The target is an N-acetyltransferase from Alistipes, or possibly one domain of it. The binding site spans several helices, loops and strands, and the binder is a 68-residue minibinder.

Target sequence: METLTYRRFLSTADAGWAAAYRLYEASFPPCERRSERDYDAALADGRLHAESVWDGDLFVGLVFWWLADEGYAYLEHLAVEPVLRGHNYGARILHDLCRRAGRVILEIDPPEDEISRRRRGFYERNGFVYNEYDYIHPSYLRPPQPHRLMVMSYPEAISPAEFEAFRTFARGVAVEYTGR

Starting binder: MTIEEMYEIIIALANRNPEVREISMEFIYEKLGLKYDGYFAPGDPDIKDLSDDDLEELYNILMAFLAQ

Folding the sequences together gives this model.
Amino acid sequence: METLTYRRFLSTADAGWAAAYRLYEASFPPCERRSERDYDAALADGRLHAESVWDGDLFVGLVFWWLADEGYAYLEHLAVEPVLRGHNYGARILHDLCRRAGRVILEIDPPEDEISRRRRGFYERNGFVYNEYDYIHPSYLRPPQPHRLMVMSYPEAISPAEFEAFRTFARGVAVEYTGR
Amino acid sequence: MTIEEMYEIIIALANRNPEVREISMEFIYEKLGLKYDGYFAPGDPDIKDLSDDDLEELYNILMAFLAQ
Repeated sequence: METLTYRRFLSTADAGWAAAYRLYEASFPPCERRSERDYDAALADGRLHAESVWDGDLFVGLVFWWLADEGYAYLEHLAVEPVLRGHNYGARILHDLCRRAGRVILEIDPPEDEISRRRRGFYERNGFVYNEYDYIHPSYLRPPQPHRLMVMSYPEAISPAEFEAFRTFARGVAVEYTGR
Repeated sequence: MTIEEMYEIIIALANRNPEVREISMEFIYEKLGLKYDGYFAPGDPDIKDLSDDDLEELYNILMAFLAQ
């Protein structure tokens, strides 16, 4: 299994951005994603690591994450090219992020239907722990449509103090870089 | 033909042909009683999750589609 490489975007004008953004739009419904214009501003933020993922010369996916002041990665978006599914790239990208960051926190839909339960299972098989905090995300829509999400963390559950810090950070970057 | 050979053929076809990928995803979701909305995230149902019988059924559907 060859090592994946990660190329960080600093601008929507960077080589490869158009392909990654096309995948992004195809992978996330509007309520779960930012517009390209929002990324004009967000990519200038040094905390955002918006990365394309490569297997040699092959573009395989994207991983967009924020480095929080507390030193964990907030994994916001992870997607794999549809034509490359079935090769475990999602787990490989997630494993690499966990290794690079040491601590990773992310949000999932409440596991109340088959798809959301499968997504929880994917993260649990990859070392994530499900946390039972009441968490409301503002959405990426304008006007906002706040909705409940659940928080998962690697490699262990987060304390109430850690959760509060995460909640403030994640909502902050969602609000600041939406609707531009 | 073995199940493994069918799997590899379906994956190769889906990786090269968006229509094959779409047909495959619709088949997988139908087996779960769900409607495929065109979006996919890691952990969602995929070709690797099909039973052997379902994989063979999908293979036959795809061969018929490609013969058109």

Three stretches of the target make up most of the site: E25 to P30, L78 to G90, and a helix carrying E114, I115, R118, R119 and F122. Every structure and outcome here is a computer prediction, plausible but not measured. Each candidate applies a few swaps to the current lead, which at first is the starting binder.

The first candidate combines Y7A in helix 1, S24A in helix 2 and D46I in the binder's long loop. Beforehand, Y7 grazes target G86, D46 grazes target R85 and G86, and S24 has no regular partner. The candidate outperforms the start in silico by a wide margin and becomes the current lead. I46 rests on target L84, which A24 also brushes. Binder E8 gains a salt bridge to target R85, and binder I47 a backbone hydrogen bond to target L84. A closer fit around that target loop may explain the gain, though no single swap can be credited.

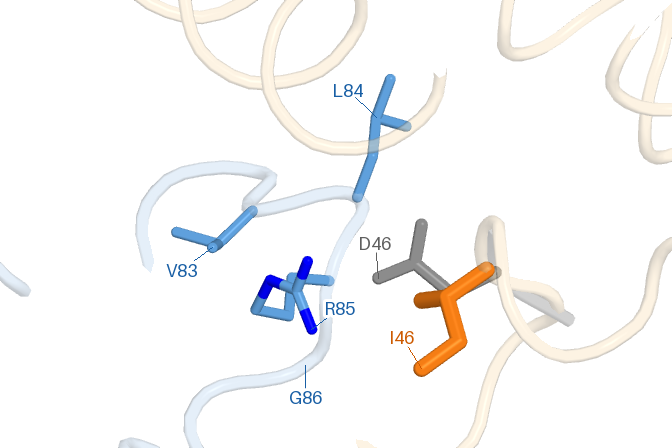
D46I beside target V83 to G86, with the old side chain gray, the new one orange and target residues blue. Here and below, any dashes link polar atoms that lie close in one sampled model; the text counts only contacts that most of the models share.

G38E and F40D put two acids in the binder loop, where G38 skims target A26 and F40 lies against target P82. The result ranks far worse, with no reliable placement on the target. Trading an aromatic ring for a charge probably costs nonpolar contact, and losing glycine may restrict the backbone.

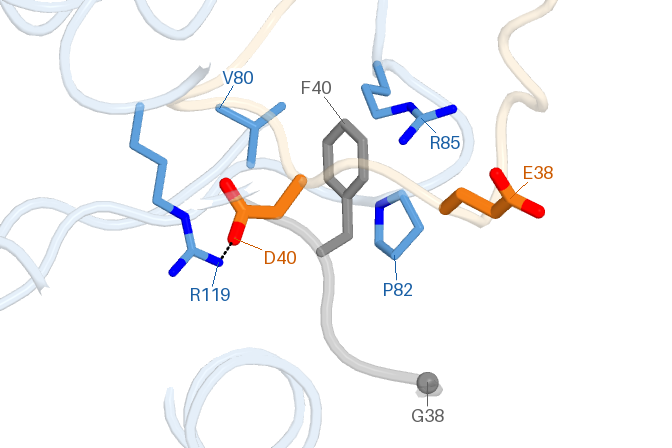
F40D and G38E, with target V80, P82, R85 and R119.

Next come I10Y, I11E and G38M. Binder I11 sits against target L84 and R85, while I10 and G38 only brush target L84 and A26, respectively. These swaps are predicted to diminish binding sharply, and no dependable complex emerges. A carboxylate against a leucine is one plausible cause, as is the added bulk at the other two positions.

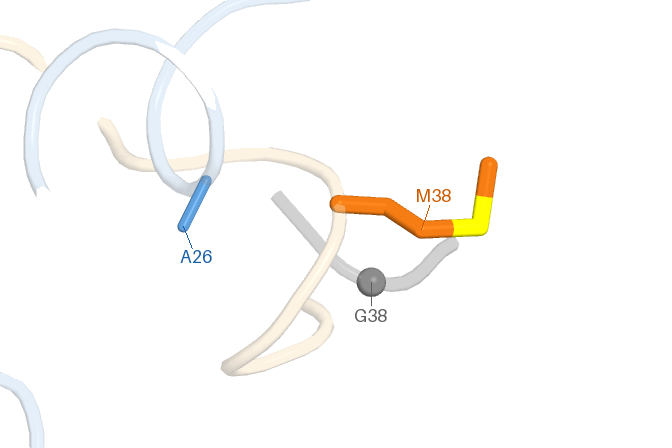
G38M near target A26.

Another candidate carries I10L, Y29F and P42N. In the current lead, I10 grazes target L84, Y29 leans on target I115, and P42 nestles among target L78, V80, G90 and F122. It underperforms badly in silico, leaving the binder's position uncertain. The first two swaps are conservative, so suspicion falls on replacing a rigid, nonpolar proline with a polar amide.

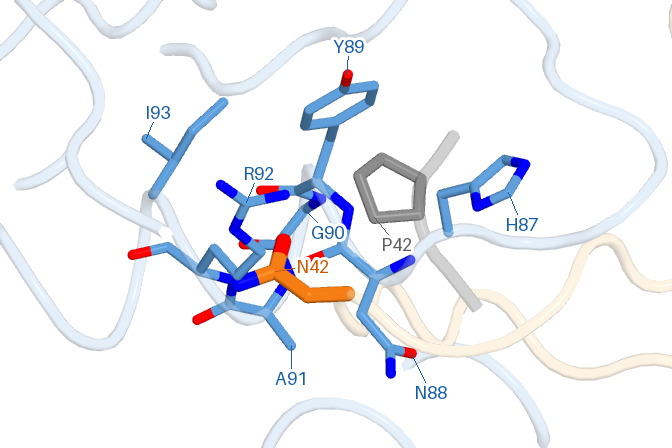
P42N overlaid on the earlier pose, with target H87 to I93.

Y29S, F40L and P42I alter the binder residues that meet target I115, P82 and the L78/F122 patch, respectively. The modelled interface deteriorates greatly, and its contacts cannot be trusted. Isoleucine keeps position 42 nonpolar, so proline's shape may matter, but two aromatic rings disappear at the same time.

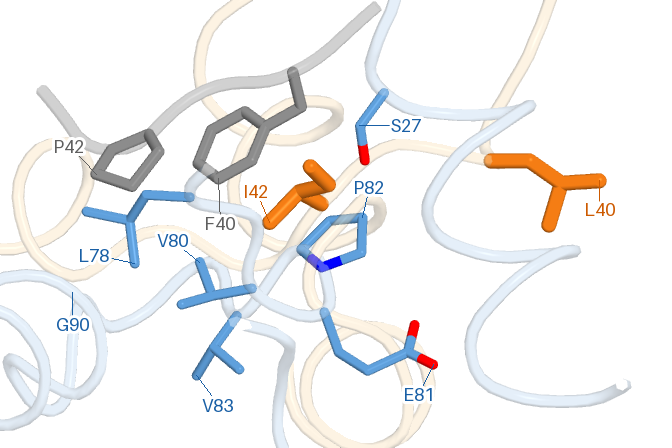
P42I and F40L overlaid on the earlier pose, with target L78, V80, P82 and G90.

Pairing Y29W with F40L enlarges the binder ring on target I115 and removes the one on target P82. This candidate ranks far below the current lead and finds no settled position. Tryptophan may crowd its neighbours, or leucine may fail to replace phenylalanine's flat face.

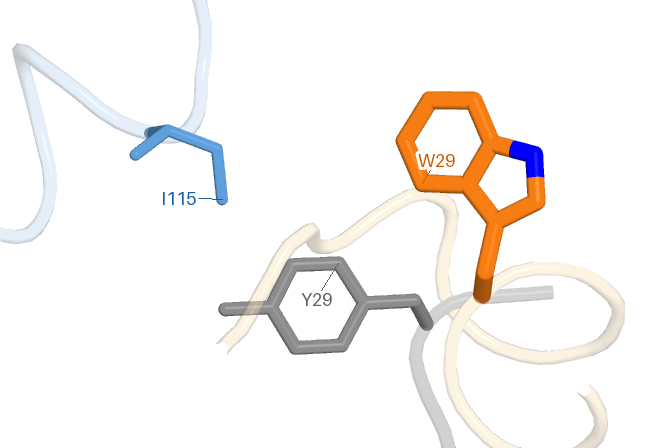
Y29W overlaid on the earlier pose, with target I115.

Binder Y39 spreads across target A26, S27, F28 and P29, and binder D49 forms a salt bridge with target R118. Swapping them, as Y39I and D49Q, is predicted to diminish binding greatly. No trustworthy arrangement results, plausibly because a broad aromatic contact and a charge pair are lost together.

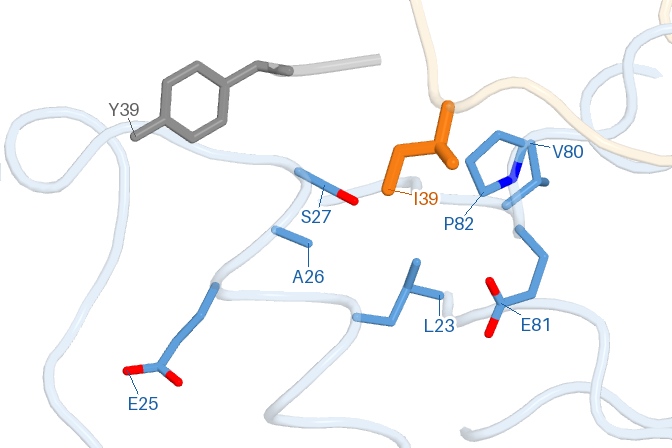
Y39I overlaid on the earlier pose, with target E25, A26 and S27.

D44W and I46L change the binder's salt-bridge partner for target R119 and a residue resting on target L84. In silico the pair underperforms heavily, with no clear docking. Leucine resembles isoleucine, so the likelier cause is a bulky, neutral tryptophan where a small acid complemented arginine.

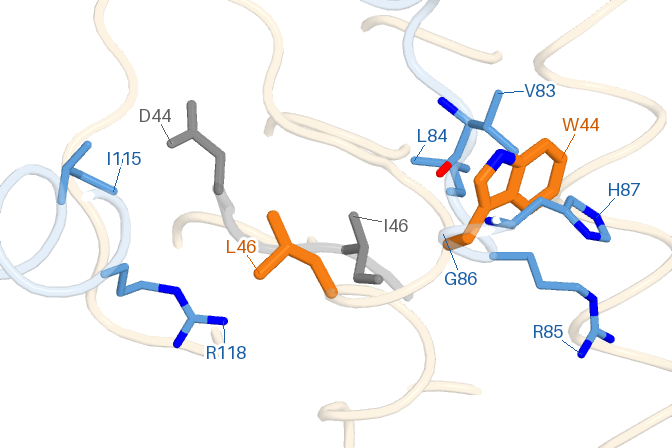
I46L and D44W overlaid on the earlier pose, with target V83 to H87, I115 and R118.

P42D and P45F replace two binder prolines, the first in the target's L78/F122 patch and the second against target I115 and R118. The ranking is far worse and the bound arrangement unresolved. Proline limits backbone motion, so losing both could loosen the loop, and aspartate is costly to bury among nonpolar groups.

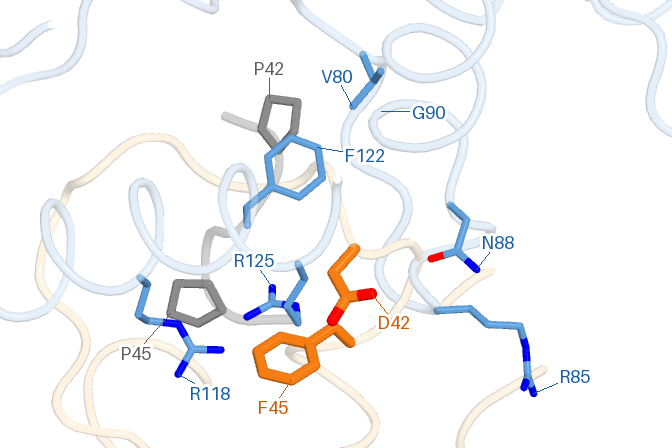
P42D and P45F overlaid on the earlier pose, with target V80, G90, R118 and F122.

R21H, Y39R and A41V act on binder residues touching target P82, A26 to P29, and R119, respectively. The modelled interface deteriorates markedly as the binder shifts. H21 only grazes target P82, while V41 meets target F28 and R119. R39 retains target S27 and P29 and forms salt bridges with target E32 and D109, but lies near the positive R119. Binder D37 also pairs with target R119, and binder I46 reaches target V83. Charge repulsion and the lost aromatic ring may outweigh these additions: new salt bridges do not guarantee a better design.

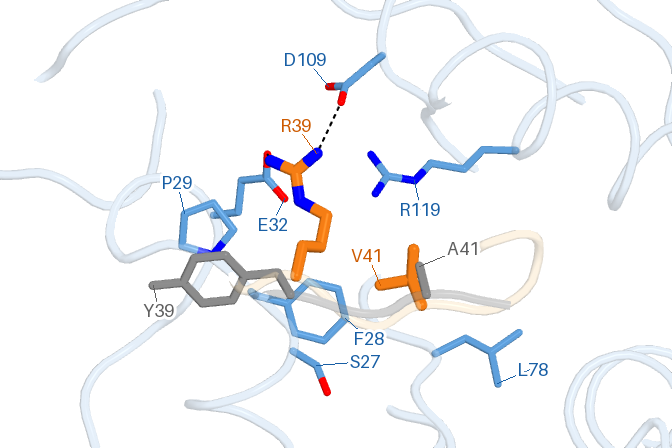
Y39R and A41V, with target S27, F28, P29, E32, D109 and R119.

The next swaps are E4D, M25T and D44W. Binder E4 has no lasting contact, M25 lies on target L84, and D44 pairs with target R119. This candidate ranks far worse and cannot be placed with confidence. The lost salt bridge is again a suspect, though the shorter threonine may also give up nonpolar contact.

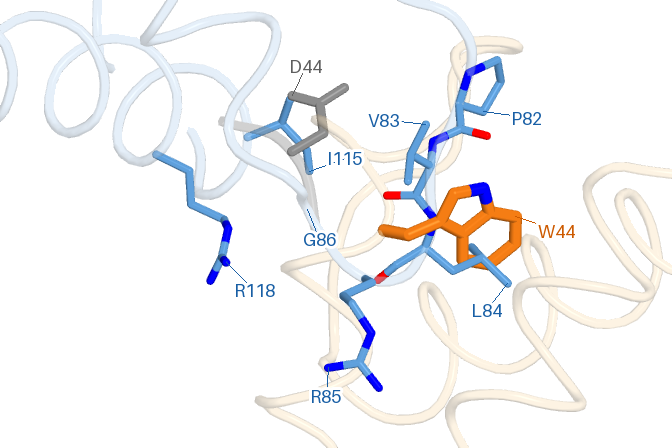
D44W overlaid on the earlier pose, with target P82 to G86, I115 and R118.

E8R reverses the binder charge paired with target R85, and P45F puts a large ring where proline meets target I115 and R118. Predicted binding falls steeply, with no credible complex. Repulsion between arginines or a distorted loop could each account for this.

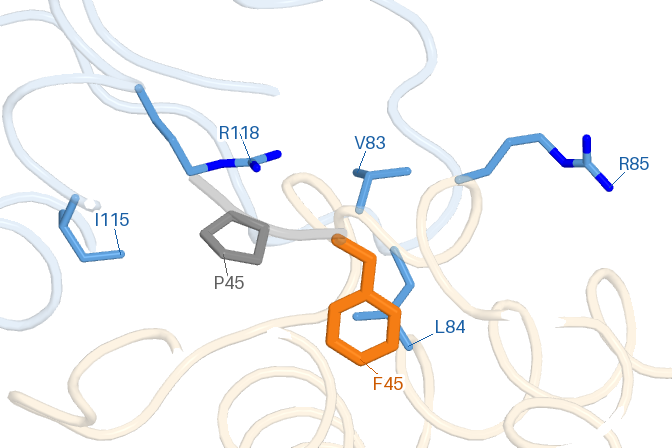
P45F overlaid on the earlier pose, with target V83 to R85, I115 and R118.

F40Y adds a hydroxyl to the binder ring on target P82, while P45I replaces the proline at target I115 and R118. The candidate underperforms severely in silico, and its placement is doubtful. Position 45 may need proline's constraint, or the hydroxyl may be hard to accommodate.

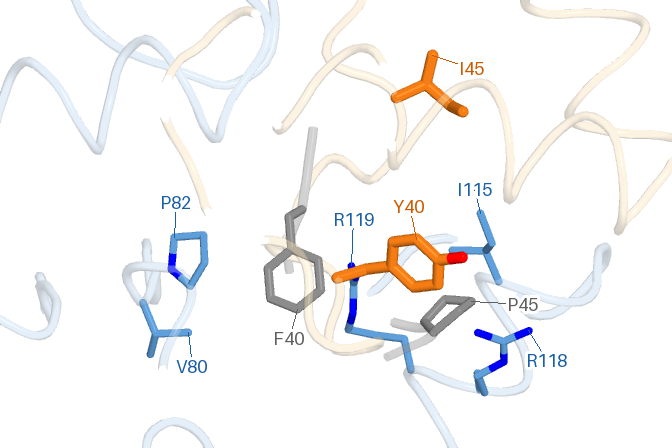
F40Y and P45I, with target V80, P82, I115, R118 and R119.

Now consider L32N and I47L. Binder L32 skims target R118, and I47 lies against target L84 and shares a backbone hydrogen bond with it. The pair ranks better and is carried forward as the current lead. Neither new residue holds a steady target contact. Instead, binder M25 moves from target L84 to P82, binder F40 gains target V80, and binder D44 gains target I115. Binder A14 and Y29 let go of target L84 and I115, respectively. The interface seems to resettle, but these contacts do not clearly explain the gain.

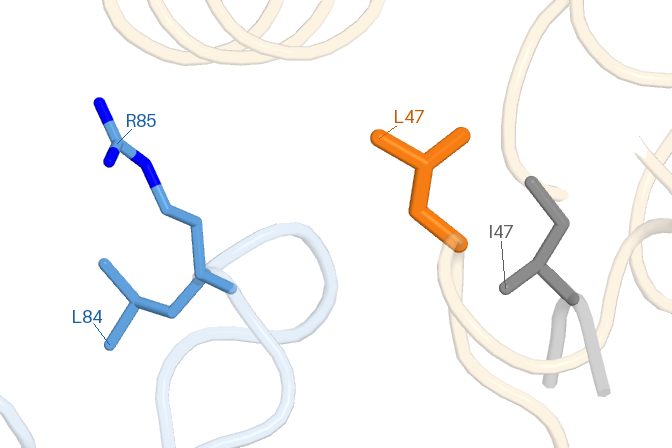
I47L beside target L84 and R85.

E8W and L34G follow. Binder E8 lies along target R85 in a salt bridge, and binder L34 covers target E114 and I115. The combination ranks far worse, without a dependable binding geometry. Both swaps could contribute, since tryptophan cannot form the salt bridge and glycine has no side chain to cover the target helix.

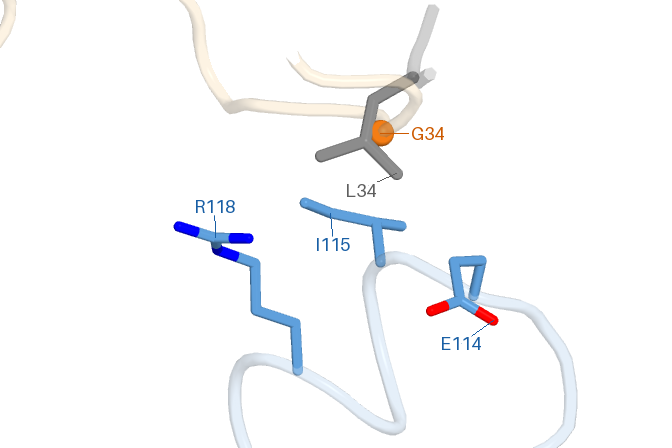
L34G overlaid on the earlier pose, with target E114, I115 and R118.

N15R changes a binder residue with no steady contact in the current lead, and I46D restores the starting aspartate where isoleucine now only grazes target P82 and G86. Together they are predicted to boost binding greatly, and both are kept. D46 sits against target V83 and L84 and hydrogen-bonds to their backbone, while R15 lightly touches target L58, F59 and E81. Binder A24, M25 and L47 gain target V83, although binder I11 loses target R85 and binder K48 loses target G86.

Aspartate can accept hydrogen bonds from backbone amides, which isoleucine's side chain cannot. Yet D46 makes no such bonds in the starting binder, and the first candidate improves while removing it. Its value probably depends on the surrounding swaps, and R15 may share the credit.

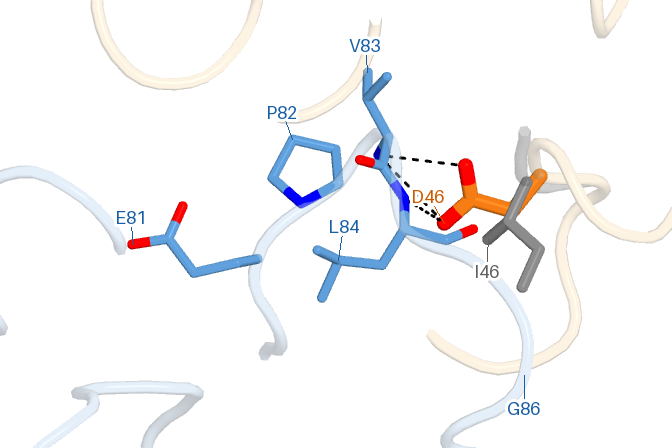
I46D, with target E81 to L84 and G86.

F40L and D44W are applied to this lead, in which F40 contacts target V80 and P82, and D44 touches target I115 while pairing with target R119. The modelled interface deteriorates drastically, leaving no reliable contacts to inspect. As in earlier candidates with either swap, losing the ring or the charge is a reasonable explanation.

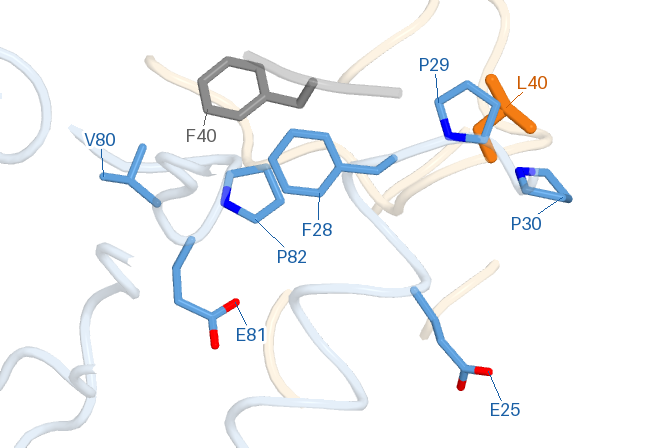
F40L overlaid on the earlier pose, with target F28, P29, V80 and P82.

R15K and K48S alter two lightly engaged binder residues: R15 brushes target L58, F59 and E81, and K48 brushes target L84, R85 and N88. The candidate ranks far worse, with no well-defined complex. Such faint contacts do not explain so large a drop.

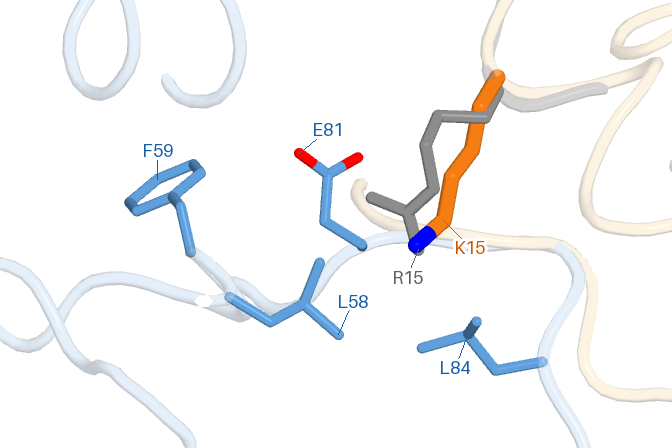
R15K overlaid on the earlier pose, with target L58, F59, E81 and L84.

The best design overall is the lead produced by N15R and I46D. It ranks far better than the start, and its interface is predicted with confidence. Its net changes are Y7A, N15R, S24A, L32N and I47L.

Final binder: MTIEEMAEIIIALARRNPEVREIAMEFIYEKNGLKYDGYFAPGDPDLKDLSDDDLEELYNILMAFLAQ

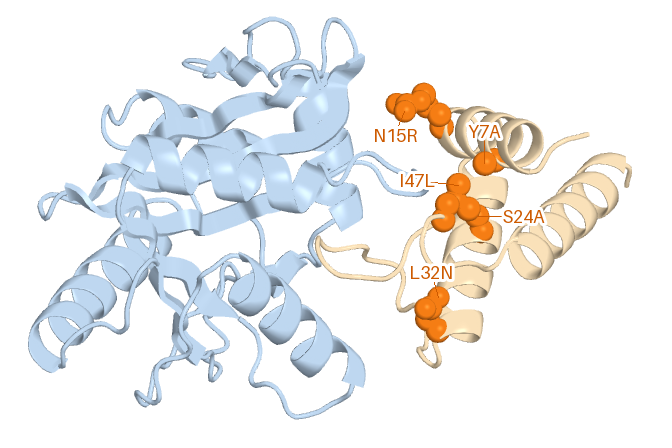
The whole final complex, with the target pale blue, the binder pale orange and side chains that differ from the start as orange spheres.

For this target, the predictions favor a binder whose long loop carries most of the interface, although swaps made in groups leave each position's role an inference. Aromatic Y39 covers target A26 to P29, and aromatic F40 covers target V80 and P82. Rigid P42 fits target L78 and F122, P45 meets target R118, and nonpolar L34 covers target E114 and I115. The acids D44 and D49 complement target R119 and R118, and the backbone of binder G43 also hydrogen-bonds to that R118.

Around target P82 to R85, the predictions favor nonpolar binder side chains at I11, A14, A24, M25 and L47, with binder R21 against target P82 and binder D46 and L47 hydrogen-bonding to the target backbone. They also favor keeping binder R15 and K48, for unclear reasons. They disfavor combinations that replace the loop's aromatics, prolines or G38, remove the acids facing target arginines, or put charge against the target's nonpolar patches.